# A minibinder against a DUF3421 protein from Apolygus lucorum

The starting design was a 64-residue minibinder that laid two helices against the strands and loops of its target, a DUF3421 domain-containing protein from Apolygus lucorum.

Target sequence, possibly one domain of the protein: MVTSPSTQIPNYPVLGGFDEQGRDLFVGRAFNNNNLLPCYVTSGSSCVFSDIGREGGNYTFEFLVGGVAFNNGPRYSWLRNHRGEIPPAAVCLGQTKDGDPLFVGRVAFENGLYIGKVIPNQGLYIGLKGTEMFFPDYELLVQ

Starting binder: QKMTYKEKAKQLKEELEKAEAAAEAAGENANPGDDEDEDDLEFYKKLIEAFKKKIKHYEEKAAQ

Co-folded model of the target and the binder:
């Protein structure tokens, strides 16, 4: 798994989605309150996550990179997932302050495709519209 | 190297093909009137529509 700091736009970021205005959203991760949270990187140069009922963001973040494997096919793919089931190939991109793993999901919502954290045995949480939104059905990032 | 609009469109077309195949498989196994089967088809419909719109956007950008 390869990540890149936010201070430079990397080669081959993982394009995971887009907002309702058609702007690209990339897979990233960022710290918040000692949690390392999967989030979506916006054109405004922040990574947007959810935490404890709220949308948050951080200007300091890392991109997930290696999204286009030009000579070996896609490095990552997205698989239908439900309520935090974690298959062996699931990409662990974050962790809570207590060391519990966090995974990456995305879901189509209101003309956008948004990325967020998947909590094992729960589901996908997205930071959007100032709040934390929960989805029991979504796609999970796998390797 | 940064991804071009053509490369982004190609990536989304591959994802679209996977979503269409999953939707077709879900439709072949669906029982009419089963709420879970209908919810699966609606899930894929939303995903497919989103990909199609974004692919069109990338292709328009690539032509500029």
């Amino acid at each position: 798994m390869v990540t890149s700091p936010s201070t430079q736009i990397p080669n081959y970021p993982v394009l995971g989605g887009f907002d309702e205005q058609g702007r690209d959203l990339f897979v990233g991760r960022a710290f918040n309150n000692n949690n390392l949270l999967p989030c979506y990187v916006t054109s405004g140069s922040s990574c947007v996550f959810s935490d404890i009922g709220r949308e948050g963001g951080n200007y300091t973040f890392e991109f997930l990179v290696g999204g286009v494997a030009f000579n070996n096919g896609p490095r990552y793919s997205w698989l239908r997932n439900h309520r935090g089931e974690i298959p062996p190939a699931a990409v662990c991109l974050g962790q809570t302050k207590d060391g519990d793993p966090l995974f990456v999901g995305r879901v189509a919502f209101e003309n956008g495709l948004y990325i967020g954290k998947v909590i094992p045995n729960q589901g996908l949480y997205i930071g959007l519209k100032g709040t934390e939104m929960f989805f029991p059905d979504y796609e999970l990032l796998v390797q | 190297q940064k991804m071009t609009y053509k490369e982004k469109a190609k990536q989304l077309k591959e994802e679209l093909e996977k979503a269409e195949a999953a939707a077709e498989a879900a439709g072949e196994n669906a029982n009419p009137g089963d709420d879970e089967d209908e919810d699966d088809l609606e899930f894929y419909k939303k995903l497919i529509e989103a990909f199609k719109k974004k692919i069109k956007h990338y292709e328009e950008k690539a032509a500029q």

On the binder's first helix, K8 lay against target L15 and formed a salt bridge with target D24, while E15 paired with target R106. Ahead of that helix, Q1 rested on target Y12.

On the second helix, D40 paired with target R80, and F43 sat against target R80, D137 and Y138. Binder A50 and F51 met target F18 and L113, respectively. Binder K54 touched target F18, hydrogen-bonded to the backbone of target G22 and paired with target D24, which also took a hydrogen bond from binder Y58.

Nothing here was measured: the structures were predicted, and every effect on binding was judged from a model's rating of the interface. Each variant was built on the best design so far, the incumbent, and compared with it.

## D40E

With D40E, the variant scored level with the incumbent. Glutamate kept the salt bridge to target R80 and, being one carbon longer, also lay against it. Binder L47 gained contact with target E139. The added packing brought no clear benefit, and the swap was dropped.

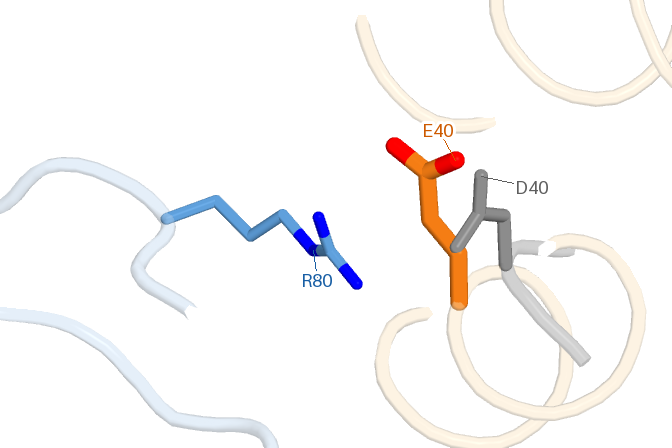
D40E beside target R80, with the old side chain in gray, the new one in orange and target residues in blue. In every panel, a dashed line is a polar contact in that particular model; the discussion ignores those that don't recur across predictions.

## K54R

K54R left predicted binding about the same. Arginine lay against target F18 and G22 but lost lysine's hydrogen bond to the G22 backbone and its salt bridge to target D24. Binder K8 gained packing with D24. Those polar contacts were apparently dispensable or compensated for, and the incumbent stayed.

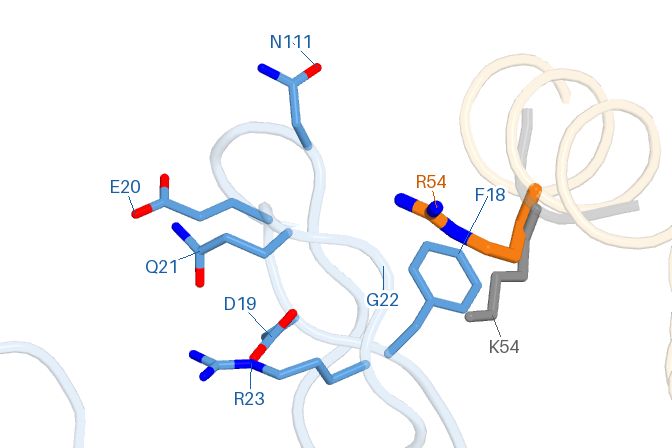
K54R with target F18, G22 and neighboring residues.

## F43Q

The F43Q variant scored below the incumbent. Phenylalanine had presented a broad, nonpolar face to target R80, D137 and Y138, and flexible, polar glutamine was probably a poor substitute. The variant could not be placed reliably on the target, so its contacts were unknown.

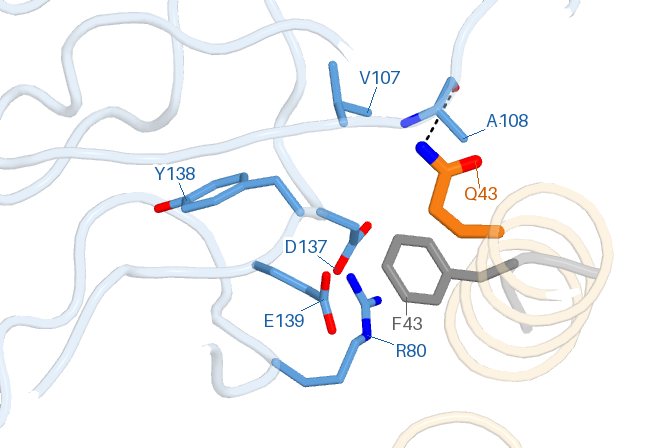
F43Q with target R80, D137, Y138 and nearby residues.

## F43H

F43H also weakened predicted binding. Histidine touched and hydrogen-bonded to target R80 and E139, but gave up phenylalanine's contacts with target D137 and Y138. This suggested that covering the patch with a larger, nonpolar ring was worth more than new hydrogen bonds.

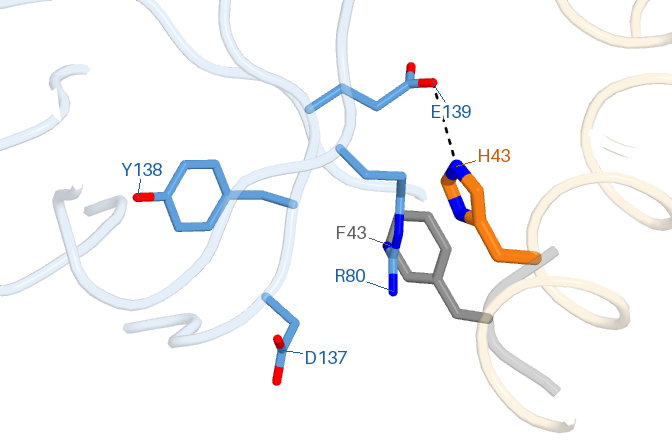
F43H with target R80, D137, Y138 and E139.

## K2N and F43P

Together, K2N and F43P scored far below the incumbent. Binder K2 had only grazed target N11, whereas F43 had been well seated against target R80, D137 and Y138. The variant had no trustworthy modelled position. Proline removed the aromatic ring and tends to disrupt helices, making it the likelier cause, though neither swap was tested alone.

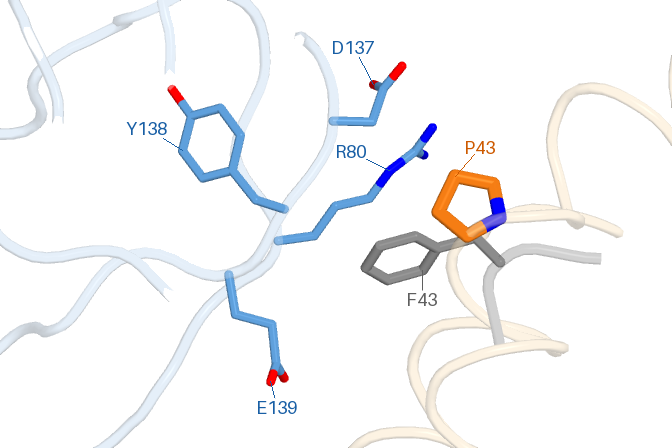
F43P with target R80, D137, Y138 and E139.

## H57D

H57D was expected to help, and the variant became the incumbent. Both histidine and aspartate at this second-helix position made only glancing contact with target G22, so the contacts did not explain the gain.

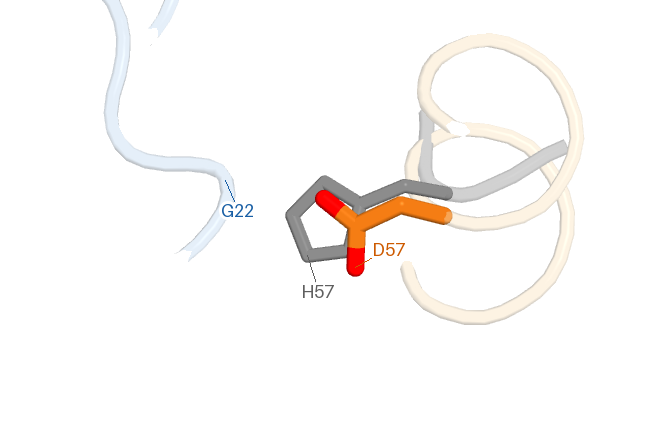
H57D near target G22.

## K8E

Predicted binding was far weaker with K8E. Lysine had lain against target L15 and paired with target D24. Glutamate lost both interactions and put a negative charge close to D24, plausibly turning attraction into repulsion. New contact between binder F51 and target F18 did not make up for it.

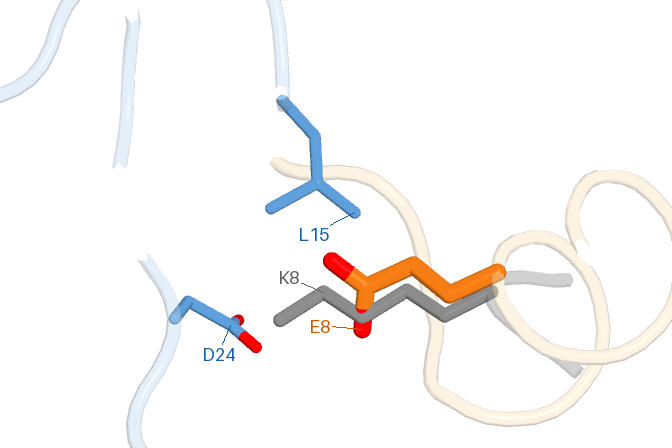
K8E with target L15 and D24.

## L47I and K54S

The variant carrying L47I and K54S scored far below the incumbent. Binder L47 had brushed target A108, L113 and E139, and isoleucine settled against E139. At binder position 54, short serine still touched target F18 but lost the packing and backbone hydrogen bond with target G22, along with the salt bridge to target D24. Binder Q1 also lost a backbone hydrogen bond to target N11.

Serine may have left too much space, or isoleucine, which branches close to the backbone, may have suited the helix poorly. The two effects could not be separated.

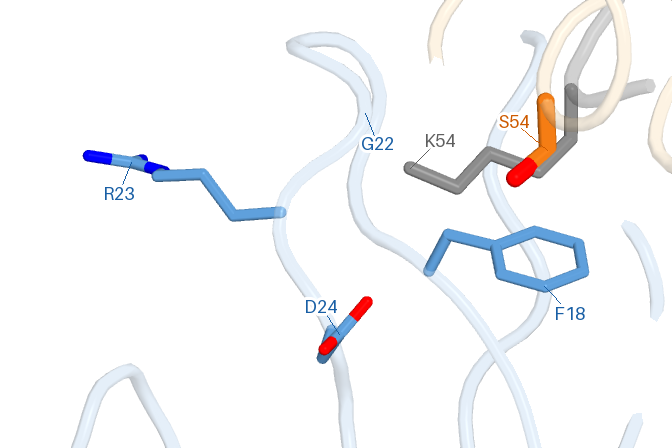
K54S with target F18, G22, R23 and D24.

## E15R and F43Y

Combining E15R with F43Y made predicted binding far weaker. Binder E15 had paired with target R106, so arginine there risked setting two positive charges together. Tyrosine kept the ring that had met target R80, D137 and Y138, but added a hydroxyl needing room and a partner. With no dependable placement for the variant, either swap or both could have been responsible.

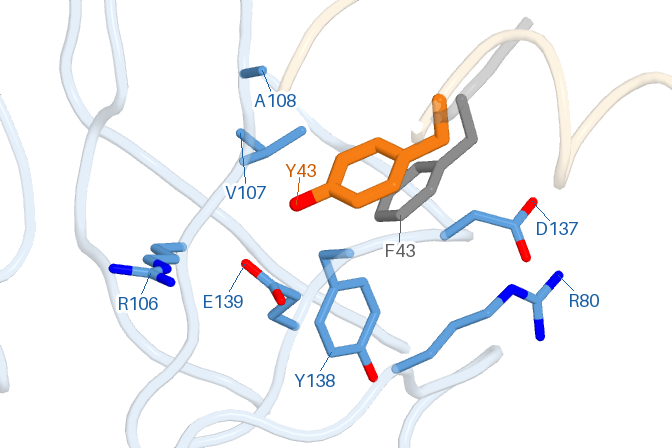
F43Y with target R80, D137, Y138 and surrounding residues.

## Y44E

Y44E scored about even with the incumbent and was not kept. A hydrogen bond from binder Y44 to target R80 became a salt bridge, while binder F43 gained contact with target E139 and binder F51 with target F18. R80 seemed to accept either kind of polar partner here.

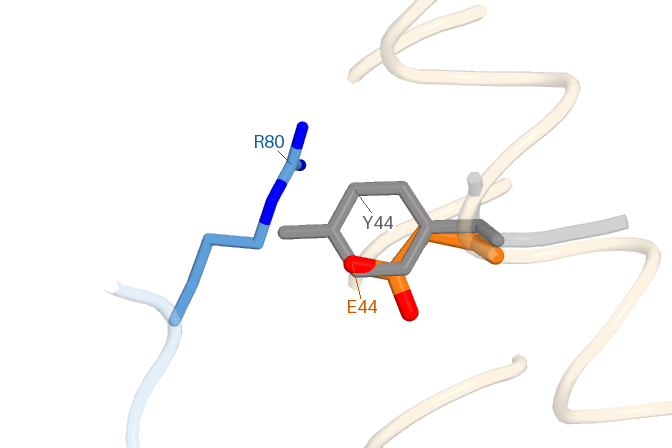
Y44E beside target R80.

## K8R

K8R was expected to hurt binding. Arginine preserved the salt bridge to target D24 but lost lysine's contact with target L15, and binder K54 lost its packing against target G22. Positive charge alone was apparently not enough: the fit of lysine's slim chain against L15 probably mattered too.

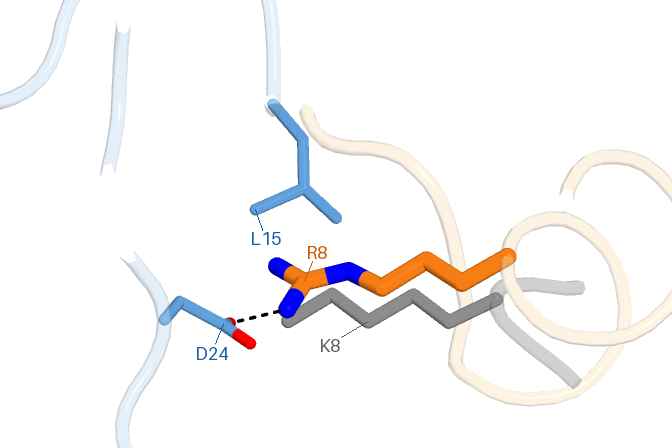
K8R with target L15 and D24.

## K54Q

With K54Q, predicted binding was far stronger, and this variant took over as incumbent, carrying H57D with it. Glutamine gave up the salt bridge to target D24 but kept the packing against target F18 and G22 and the hydrogen bond to the G22 backbone. Binder L12 and F51 gained contact with F18, and binder A50 with target N111.

A neutral side chain of moderate length may have let both helices settle closer around F18. That reading fitted the other swaps here, since bulkier arginine and shorter serine had each lost the backbone hydrogen bond, and neither variant had improved.

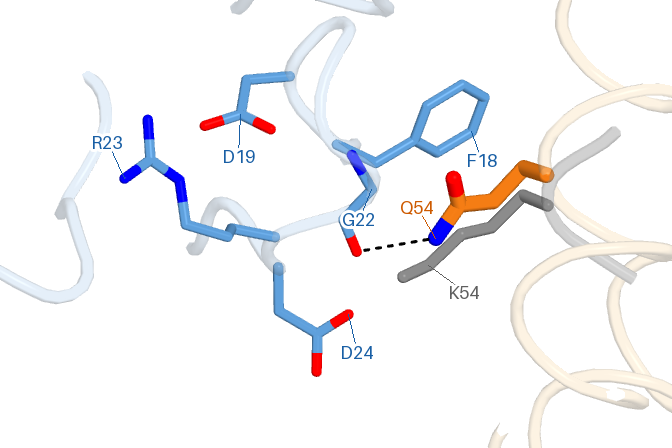
K54Q with target F18, G22, D24 and their neighbors.

## K8Q and K53F

K8Q with K53F scored below the incumbent. Glutamine at binder position 8 only skimmed target L15 and D24, losing the salt bridge. At position 53, phenylalanine lay against target E20 and N111 but could not replace lysine's hydrogen bond to the E20 backbone. The earlier swaps at position 8 made K8Q a reasonable suspect, although K53F could also have contributed.

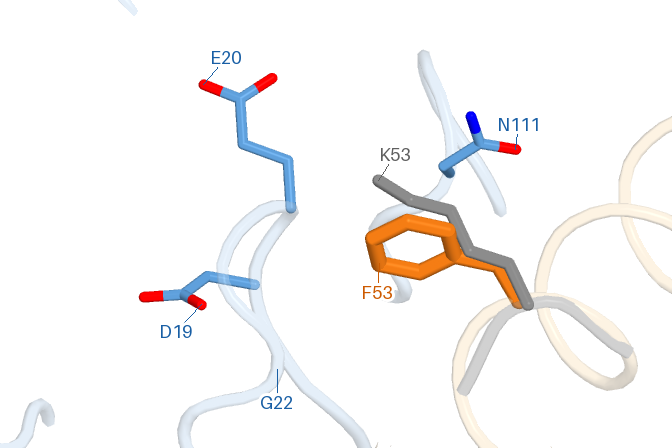
K53F with target D19, E20, G22 and N111.

## D40E and F51M

D40E and F51M together scored above the incumbent, and both were carried forward. Glutamate again added packing to the salt bridge with target R80. Binder F51 had rested on target F18 and L113, whereas methionine only lightly touched those two and target R106 and E139. Meanwhile, binder Y44 gained packing with R80, and binder L47 with L113 and E139.

Flexible methionine may have made room for its neighbors to seat better. D40E alone had made little difference, but that was in the starting design, so the gain could not be assigned to F51M alone.

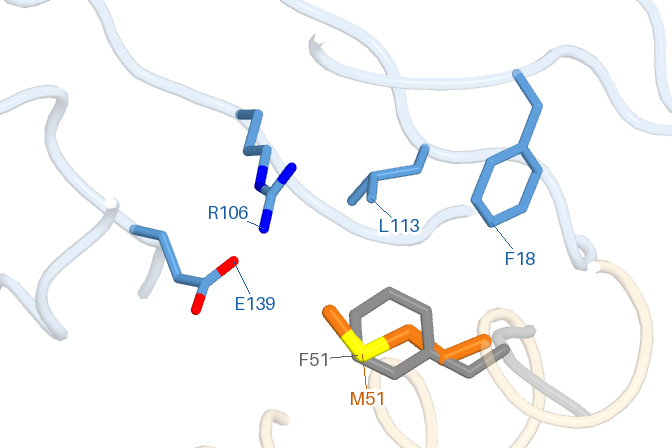
F51M with target F18, R106, L113 and E139.

## E49L

E49L brought no clear change in predicted binding and was set aside. Glutamate and leucine alike made only marginal contact with target N111, suggesting that this second-helix position was too peripheral for its charge to matter much.

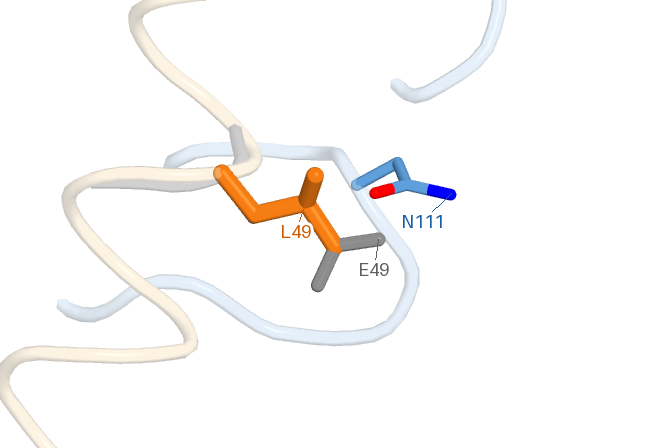
E49L near target N111.

## E49H

The E49H variant scored on a par with the incumbent, which stayed in place. Histidine turned a faint contact with target N111 into a hydrogen bond, while binder K53 lost its hydrogen bond to the backbone of target E20. The gain and the loss may have cancelled.

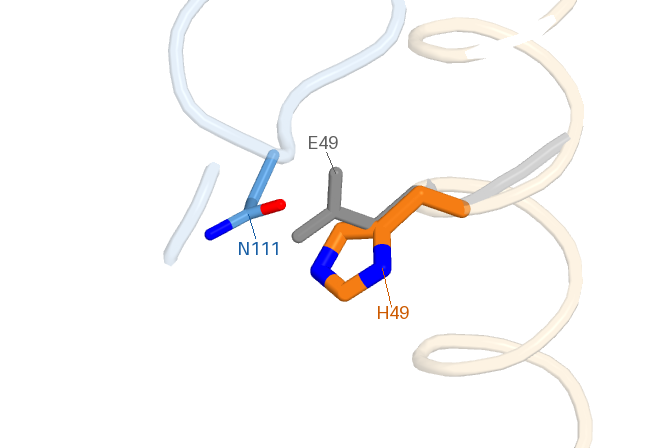
E49H near target N111.

## What this target wants from a binder

The best design carried D40E, F51M, K54Q and H57D. It scored far above the start, and its interface was predicted with confidence.

Final binder: QKMTYKEKAKQLKEELEKAEAAAEAAGENANPGDDEDEDELEFYKKLIEAMKKQIKDYEEKAAQ

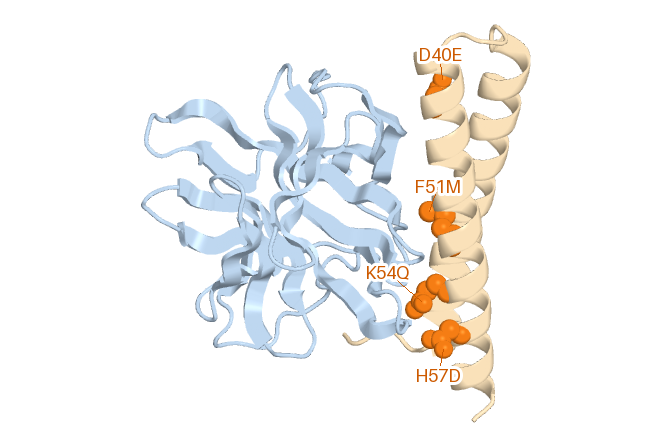
The final complex, with the target in pale blue, the binder in pale orange and side chains that differ from the start as orange spheres.

On the first helix, the predictions favored lysine at binder position 8, lying against target L15 and pairing with target D24. Binder L12 met target F18, and E15 paired with target R106, although neither was tested alone.

On the second helix, they favored phenylalanine at position 43 against target R80, D137 and Y138, and glutamine at 54 to reach target F18 and the G22 backbone. Either acid served at position 40 opposite R80, and either tyrosine or glutamate at 44. Binder L47 and A50 supplied nonpolar packing, while K53 and Y58 supplied hydrogen bonds. Methionine at 51 was favored in combination with E40, and aspartate at 57 for reasons the contacts did not show. Position 49 tolerated quite different side chains.

The predictions argued against replacing F43 or K8, above all with an acid at position 8 facing target D24. They also disfavored serine at 54 and arginine at 15, though each was seen only alongside another swap. Overall, they favored side chains that fitted the surface closely, and an added hydrogen bond or salt bridge was no guarantee of stronger predicted binding.